Engineer: This site sets an awkward chemical problem. Much of it is greasy helix surface, with leucine, methionine, phenylalanine and tryptophan exposed, yet charged side chains sit among them and a glycine-rich loop offers mostly backbone. The target is a LOB domain-containing protein from Brassica, one of a plant-specific family of transcription factors. The binder is an antibody Fv, with residues numbered sequentially along each chain; H: marks the heavy chain and L: the light.
Target sequence: MEALGTDTKHGRCCVCMVKNKICTRKCEFAAYFPNEMQGDYEAGTKLFGTPNIIRMMKLAPHEQKHLLASSILKEGAAWIRGGYGVI
Starting binder sequence: VH: EVQLVESGGDLVKPGGSLKLSCAASRFEFLIPFHSWVRQTPDKRLEWVATIIFDDVMIYYPDSVKGRFTISRDNAKNTLYLQMSSLRSEDTAMYYCARVRRPTMEYWGQGTSVTVSS VL: DVVMTQTPLSLPVSLGDQASISCRSSQSLLTSGGNSFLHWYLQKPGQSPKVLMYKVSNRASGVSDRFSGSGSGTDFTLKISRVEAEDLGVYFCSQFSIRSSTFGAGTKLELK

Backbone model:
């Protein structure tokens, strides 16, 4: 699946949107939480909160960050919307 | 499937300390999400700790805050509950659980802690 | 914080009876997505608790369709259409928030 967004083509990434900050091409979250994922990201924040999401992403090894971001969104969806998929 | 096995329950005197372990038989998801729950002699269930993603999110009820510490060793797939300043009201069967679908979906068999003079 | 009140605390039945267990929360459990995070566990004698129902009406894997759950917000009900011997034990309702979880006192389903 080639769902990975690049930074900011259609707006700020989800993290920068919540923080009300300009999303630059050096943003470390734009590839993982692009603007198109705002609905799923909102569900993730209700479970974890953006500060904890940032901390989890910073702690993870680089090669695991895409899988972690996807897992954060899936856990939020399971918590808020009820359907639970394989994580 | 996830299987959880608790160990370390014992008879201890008030004021003592005890460390419980919970070994998982299979591995963890990228976001570990675990709780400890105890069942007191009157059969009531009481939540005592939650840990999500190592030490990012850790929560306790007031009844144990400051006395109990939940922790996890990712390399060993093992969850711990360090208990100190134990009281008679801490006497219970202690279960570890894996949280999914915001339920405690997988439970261990429990380990018994008795705090008595 | 959130108090879970179960009634009855003891429910004597004959096999084949319909059974109904009530659970009330002191605060609404309704989320913005329309779900209530109310769960049911069954603890059979000598066993650890097992999840029976999650988010009010969803049966856990392997749970008979004789079990049904209903309710929203603060008032919830678990029903068993025909009690069988394997249903005997203690039923707990529970709420689970990320910062805490609380359980009802339990309802013991037992033979008359």
């Amino acid at each position: 699946m080639e769902a990975l967004g690049t930074d900011t083509k259609h707006g700020r990434c989800c993290v920068c949107m919540v923080k009300n900050k300009i999303c630059t091409r050096k943003c470390e979250f734009a590839a993982y939480f692009p603007n198109e994922m705002q609905g799923d990201y909102e569900a993730g924040t209700k479970l974890f909160g953006t500060p904890n999401i940032i901390r989890m992403m910073k702690l993870a090894p680089h090669e695991q960050k895409h899988l972690l971001a996807s897992s954060i969104l899936k856990e939020g969806a399971a918590w808020i919307r009820g359907g639970y998929g394989v994580i | 499937e996830v299987q959880l096995v608790e160990s370390g329950g014992d008879l201890v005197k008030p004021g003592g300390s005890l460390k419980l372990s919970c070994a998982a038989s299979r591995f963890e998801f990228l976001i570990p999400f675990h709780s400890w729950v105890r069942q007191t002699p009157d059969k009531r269930l009481e939540w005592v700790a939650t840990i999500i993603f190592d030490d990012v999110m850790i929560y306790y009820p007031d009844s144990v805050k400051g006395r109990f510490t939940i922790s996890r060793d990712n390399a060993k797939n093992t969850l711990y509950l360090q208990m100190s300043s134990l009281r008679s009201e801490d006497t219970a069967m202690y279960y570890c659980a894996r949280v999914r679908r915001p339920t405690m979906e997988y439970w261990g068999q429990g380990t018994s802690v008795t705090v008595s003079s | 914080d959130v108090v879970m009140t179960q009634t009855p605390l003891s429910l004597p039945v004959s096999l084949g009876d319909q059974a109904s267990i009530s659970c009330r929360s002191s605060q609404s459990l309704l989320t913005s997505g329309g779900n209530s995070f109310l769960h049911w566990y069954l603890q059979k004698p000598g066993q650890s608790p097992k999840v029976l129902m999650y988010k009010v009406s969803n049966r856990a894997s392997g749970v008979s369709d004789r079990f049904s759950g209903s309710g929203s917000g603060t008032d919830f009900t678990l029903k068993i259409s025909r009690v069988e011997a394997e249903d005997l034990g203690v039923y707990f309702c529970s709420q689970f928030s990320i910062r805490s979880s609380t359980f009802g006192a339990g309802t013991k389903l037992e033979l008359k």
What does the starting design do there?

Analyst: All structures here are modelled, and every change in binding is computed, not measured. In the starting model, H:L30, H:I31, H:F53, H:V56 and H:M57 cover the target's helices, with H:I31 against F48, L68, S71 and I72. H:F33, H:P102, L:F37, L:F96 and L:I98 gather around the target's W79. H:D55 forms a salt bridge with the target's R55, and the side chain of L:K55 hydrogen-bonds to the backbone of G82.

Engineer: The first trial is H:I31→V/H:F33→L, both in CDR-H1. One replacement trims an aliphatic side chain; the other removes an aromatic ring. What happens?

Analyst: The pair is a poorer predicted binder, so the parent stays. H:V31 keeps only light contact with the target's S71 and E75, losing F48, L68 and I72. H:L33 leaves W79 for F48. Valine is probably too short to fill the space isoleucine fills, though the trial can't separate the two replacements.

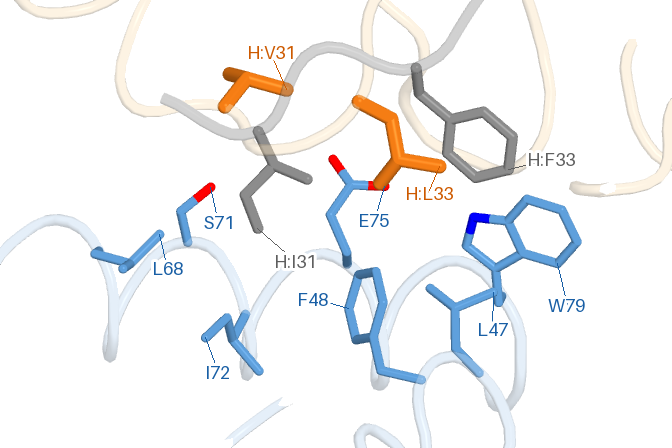
H:I31→V/H:F33→L, with old side chains gray, new ones orange, and target residues L47, F48, L68, S71, I72, E75 and W79 blue. Each close-up shows one of several predicted models, with close polar atoms joined by dashes; only those that persist from model to model count as bonds in the text.

Engineer: Next is H:I31→T/H:R101→F: a polar side chain in CDR-H1, and an aromatic one in place of a charge in CDR-H3.

Analyst: A large predicted loss; the parent is unchanged. The model finds no dependable placement for the variant, so there are no new contacts to read. In the parent, H:I31 lies on the greasy helix patch, while H:R101 only grazes the target's Y84. Threonine's polarity likely suits that patch badly, but H:F101 may share the blame.

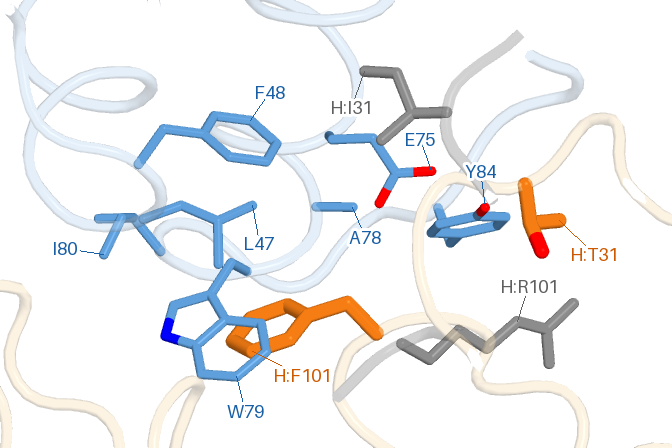
H:I31→T/H:R101→F, the variant laid onto the earlier design's pose, with target residues L47, F48, E75, A78, W79, I80 and Y84.

Engineer: Now three together, H:L30→F/H:M57→V/H:R101→T, in CDR-H1, CDR-H2 and CDR-H3. Does a ring at 30 make up for a shorter side chain at 57?

Analyst: Computed binding goes down, and the parent stays. H:F30 does widen its contact from the target's L67 to Q64 and L68 as well, and H:T101 hydrogen-bonds with E75 and W79. But H:V57 loses F48 and N52, keeping a faint touch on L47. The pose also shifts: H:F53 leaves L68 and H:P102 leaves W79. Valine's shorter reach may contribute, but the shift prevents a clean assignment.

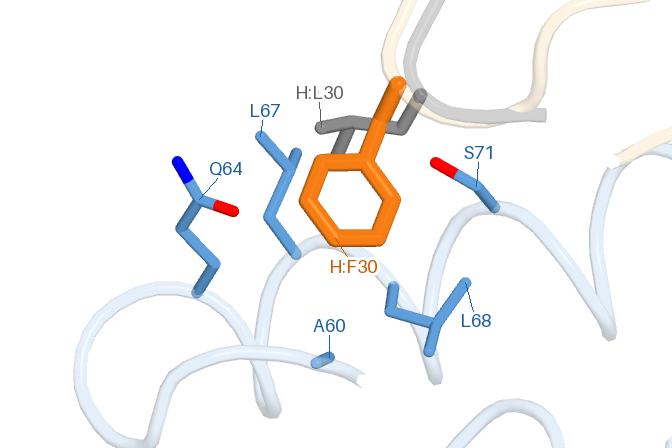
H:L30→F, with target residues A60, Q64, L67, L68 and S71.

Engineer: H:D54→K/L:S97→T reverses a charge in CDR-H2 and adds a methyl group in CDR-L3.

Analyst: This is a better predicted binder, and both replacements pass into the new parent. H:D54 has no lasting target contact, whereas the side chain of H:K54 hydrogen-bonds to the backbone of the target's L59. L:T97 touches W79 as lightly as serine did. Nearby, H:M57 now reaches M56 and L:I98 reaches F48. Lysine's longer side chain plausibly helps it reach L59, though the trial doesn't isolate it.

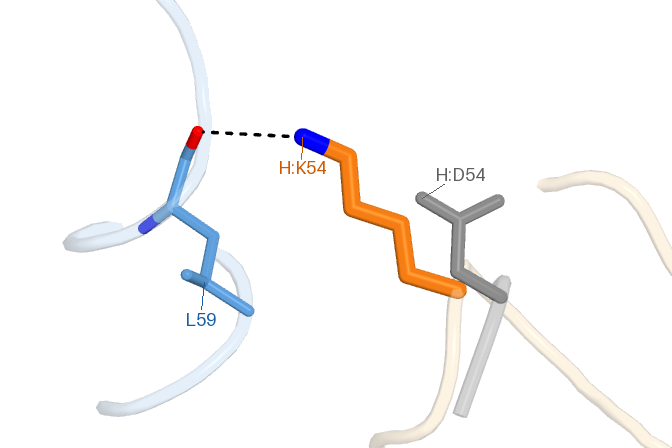
H:D54→K, with target residue L59.

Engineer: From that parent, H:V99→I/L:S32→V enlarges an aliphatic side chain in CDR-H3 and makes a CDR-L1 position greasy.

Analyst: The score hardly moves, so the parent is kept. Both valine and isoleucine at H:99 rest against the target's W79, and L:V32 gains only a slight touch on K46. H:I31 gains M56, while H:M57 loses it and L:I98 loses F48. The similar aliphatic character at H:99 probably explains why so little changes there.

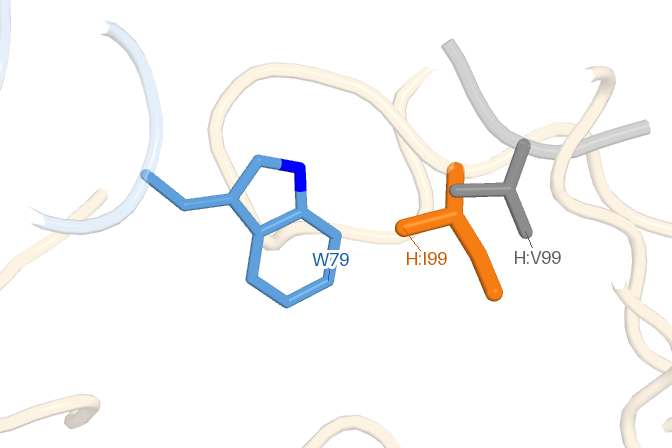
H:V99→I, with target residue W79.

Engineer: H:F33→I/H:M57→F/H:P102→L changes all three heavy-chain CDRs. It removes one ring, adds another and replaces a proline.

Analyst: The predicted effect is strongly negative, and the parent stands. No trustworthy pose emerges. The parent has H:F33 and H:P102 on the target's W79, and H:M57 against F48, N52 and M56. Phenylalanine is more rigid than methionine and may fit poorly among those three, but any of the replacements could be responsible.

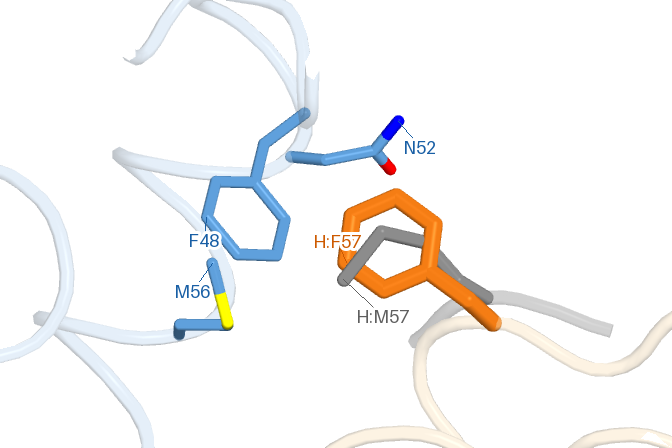
H:M57→F, with target residues F48, N52 and M56.

Engineer: What about H:M57→L/H:R101→V/L:R99→W? Position 57 stays greasy, and two arginines, in CDR-H3 and CDR-L3, become hydrophobic.

Analyst: It is far inferior by the score, so nothing carries forward. The model again fails to settle on a pose. Neither arginine has a steady target contact in the parent, whereas H:M57 lies against F48, N52 and M56. Leucine's shorter side chain may cover less of that group, but the contacts can't rule out harm from the other two.

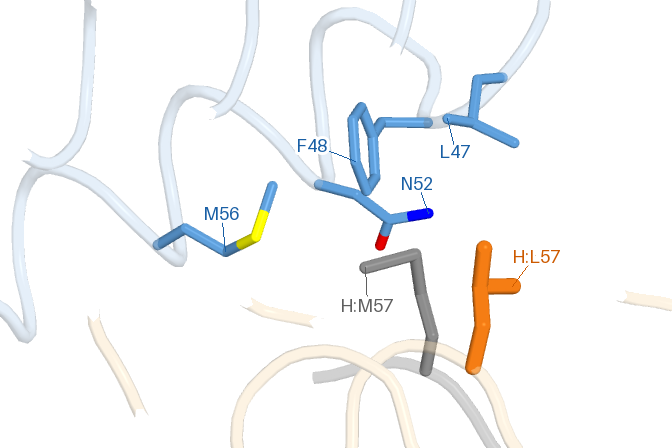
H:M57→L, with target residues L47, F48, N52 and M56.

Engineer: H:F33→Y/L:I98→V keeps a ring in CDR-H1, adding a hydroxyl, and trims an aliphatic side chain in CDR-L3.

Analyst: Predicted binding is essentially level, and the parent remains. H:Y33 rests on the target's W79 just as phenylalanine does, probably because the ring is retained. L:V98 keeps L47 but exchanges F48 for W79. Contact with M56 passes from H:M57 to H:I31.

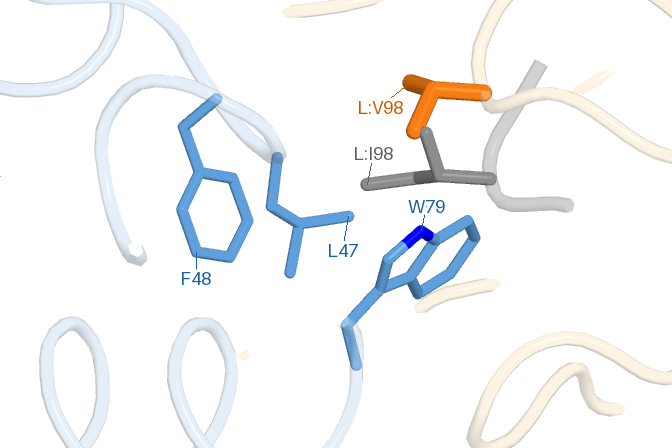
L:I98→V, with target residues L47, F48 and W79.

Engineer: H:L30→V/H:P102→I shortens an aliphatic side chain in CDR-H1 and replaces a proline in CDR-H3. Is either position strict?

Analyst: Not on this evidence: the pair scores about the same as the parent, which stays. H:V30 still covers the target's L67 and L68, losing only Q64, and H:I102 stays on W79 as proline did. Keeping both side chains nonpolar likely preserves most of the contact.

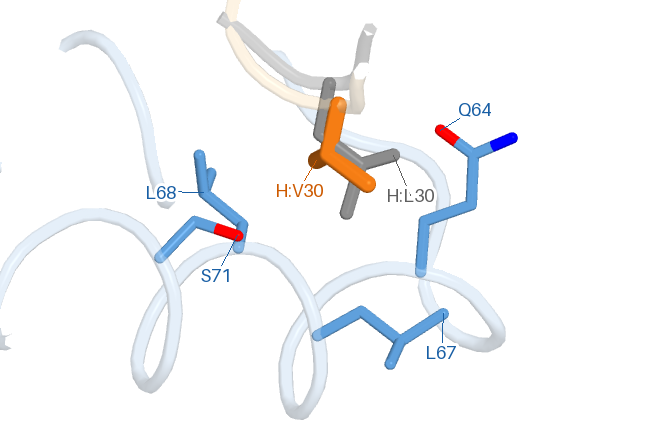
H:L30→V, with target residues Q64, L67, L68 and S71.

Engineer: H:L30→I/H:I31→H/H:F53→N puts two polar side chains into CDR-H1 and CDR-H2, beside a mild aliphatic swap.

Analyst: Computed binding drops sharply, and the parent is retained. The variant has no reliable modelled pose. In the parent, H:I31 meets F48, L68, S71 and I72 of the target, and H:F53 meets M56 and L68. Histidine and asparagine are probably too polar for those largely greasy surroundings, though which one costs more is unknown.

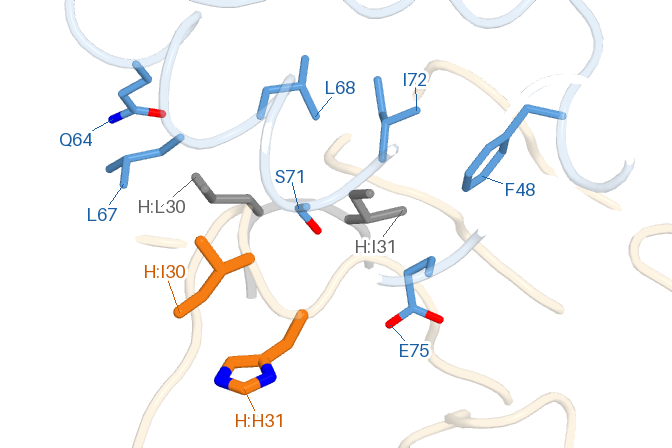
H:L30→I/H:I31→H, with target residues F48, Q64, L67, L68, S71, I72 and E75.

Engineer: H:F53→Y/L:N35→T keeps the ring in CDR-H2 and changes one polar residue for another in CDR-L1.

Analyst: No meaningful change is predicted, so the parent stays. H:Y53 contacts the target's M56 and L68, exactly as phenylalanine does; the shared ring likely matters more than the added hydroxyl. L:35 has no lasting target contact with either residue. H:I31 picks up M56 as H:M57 gives it up.

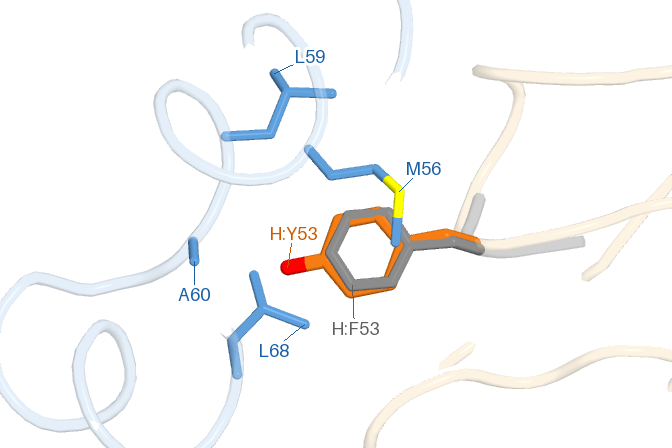
H:F53→Y, with target residues M56, L59, A60 and L68.

Engineer: H:I31→N/H:V56→T introduces polarity at two positions, one in CDR-H1 and one in CDR-H2.

Analyst: A severe predicted loss, leaving the parent in place. No pose can be trusted. The parent's H:V56 lies against N52, R55 and M56 of the target, and its backbone hydrogen-bonds to R55. H:I31 covers the greasy patch, where asparagine's polar side chain is probably unwelcome. How much threonine contributes can't be told.

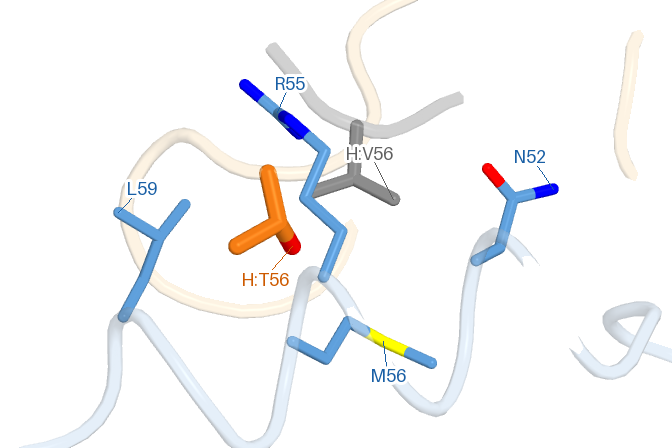
H:V56→T, with target residues N52, R55, M56 and L59.

Engineer: H:R100→N/L:S32→W removes a charge from CDR-H3 and puts a large ring in CDR-L1. Can the ring earn its place?

Analyst: The pair is an inferior binder by the score, and the parent holds. L:W32 does gain contact with the target's R81, including a backbone-to-backbone hydrogen bond, while H:N100 loses arginine's faint touch on Y84. The whole binder also sits differently. Tryptophan's bulk may drive that change, but the contacts don't settle why binding weakens.

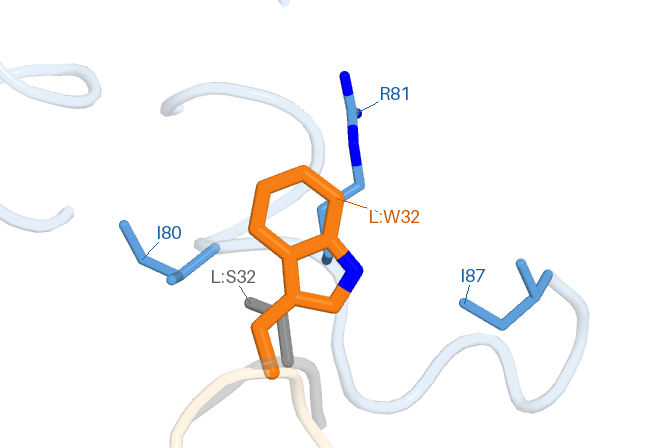
L:S32→W, the old binder laid onto the new pose, with target residues I80, R81 and I87.

Engineer: H:I31→F/H:K54→M puts a ring in CDR-H1 and swaps the CDR-H2 lysine for an uncharged side chain.

Analyst: The predicted effect is negative, so the parent keeps both original residues. H:F31 actually touches more of the target, adding M56 and E75, and the light chain gains bonds to R81. H:M54, however, only brushes L59, where lysine's side chain bonds to the backbone. Methionine's nonpolar side chain can't replace that bond, a likely part of the loss, although the larger residue at 31 may also cost something.

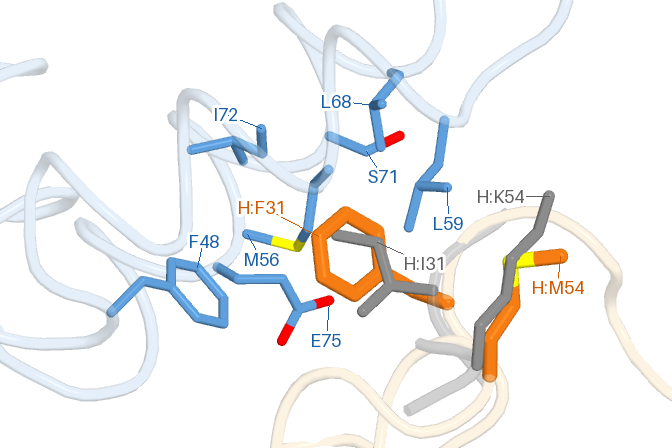
H:I31→F/H:K54→M, with target residues F48, M56, L59, L68, S71, I72 and E75.

Engineer: H:R101→L/L:I98→P makes a charged CDR-H3 position greasy and places a proline in CDR-L3.

Analyst: Predicted binding improves, and both replacements join the parent. H:R101 has no steady contact, but H:L101 lies against the target's L47 and W79 and pairs backbone to backbone with Y84. L:P98 keeps L47 and trades F48 for W79. H:P102 leaves W79, and H:M57 leaves M56. Leucine probably suits the greasy L47 and W79 better than arginine, but proline may share the credit.

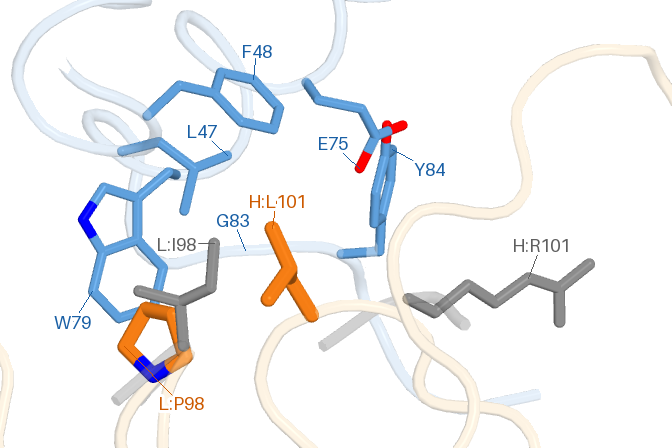
H:R101→L/L:I98→P, with target residues L47, F48, E75, W79, G83 and Y84.

Engineer: On that parent, H:L30→I/H:P32→L/H:V99→I changes three nonpolar residues, two in CDR-H1 and one in CDR-H3.

Analyst: A further predicted gain, and all three are carried forward. H:L30 touches only S71 in this parent; H:I30 covers Q64, L67 and L68. H:L101 also gains Y84. Positions 32 and 99 have no steady target contact before or after. The isoleucine's greasy contacts offer a likely reason, but the other two could act indirectly.

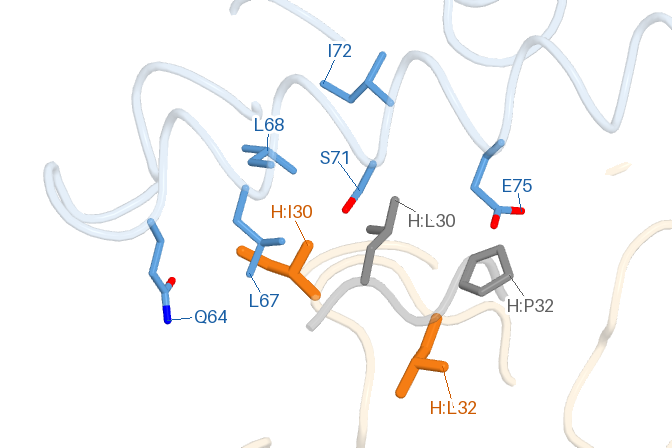
H:L30→I/H:P32→L, with target residues Q64, L67, L68, S71, I72 and E75.

Engineer: H:I52→V/H:F53→Y trims an aliphatic side chain and adds a hydroxyl, both in CDR-H2.

Analyst: It is a poorer predicted binder, and the parent survives. H:V52 settles more firmly on the target's F48, and H:Y53 adds A60. Yet H:I31 loses F48, M56 and L68, only partly offset by H:L32 reaching F48 and S71. Tyrosine at 53 is neutral in its earlier trial, so suspicion falls on valine or on the combination. Losing greasy contact at H:31 is the likeliest cost.

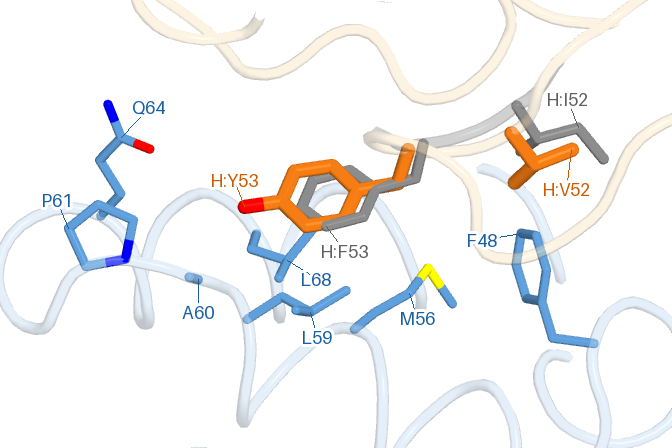
H:F53→Y/H:I52→V, with target residues F48, M56, L59, A60, P61, Q64 and L68.

Engineer: Which design is best overall, then?

Analyst: The parent of that trial, carrying H:L30→I, H:P32→L, H:D54→K, H:V99→I, H:R101→L, L:S97→T and L:I98→P. It is predicted to bind far better than the start.
Final binder sequence: VH: EVQLVESGGDLVKPGGSLKLSCAASRFEFIILFHSWVRQTPDKRLEWVATIIFKDVMIYYPDSVKGRFTISRDNAKNTLYLQMSSLRSEDTAMYYCARIRLPTMEYWGQGTSVTVSS VL: DVVMTQTPLSLPVSLGDQASISCRSSQSLLTSGGNSFLHWYLQKPGQSPKVLMYKVSNRASGVSDRFSGSGSGTDFTLKISRVEAEDLGVYFCSQFTPRSSTFGAGTKLELK

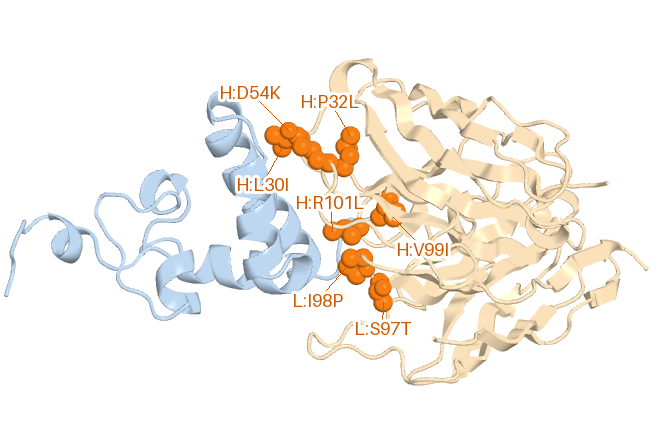
The whole final complex, with the target pale blue, the binder pale orange, and side chains that differ from the start as orange spheres.

Engineer: What does this target want from a binder?

Analyst: The predictions favor a greasy heavy-chain core. H:31 looks strictest: isoleucine stays, while valine, phenylalanine and three polar residues all appear in losing trials, though always with partners. H:30 wants an aliphatic side chain over L67 and L68. H:33 and H:53 favor a ring, with phenylalanine or tyrosine. Methionine is the safest choice at H:57, and valine at H:56, but their alternatives are never tested alone.

Around the target's L47 and W79, leucine at H:101 and proline at L:98 are favored as a pair; threonine, phenylalanine and valine at H:101 all sit in losing combinations. Lysine at H:54 is favored more tentatively, since its bond to L59 is absent from the final modelled contacts. The glycine-rich loop wants partners for its backbone: the side chains of H:R100, H:E105 and L:K55 bond there in the final model.

What to avoid is polarity against the helix patch, and bulk that moves the whole binder, as may happen with tryptophan at L:32. Extra contacts alone aren't enough: some losing variants gain them too.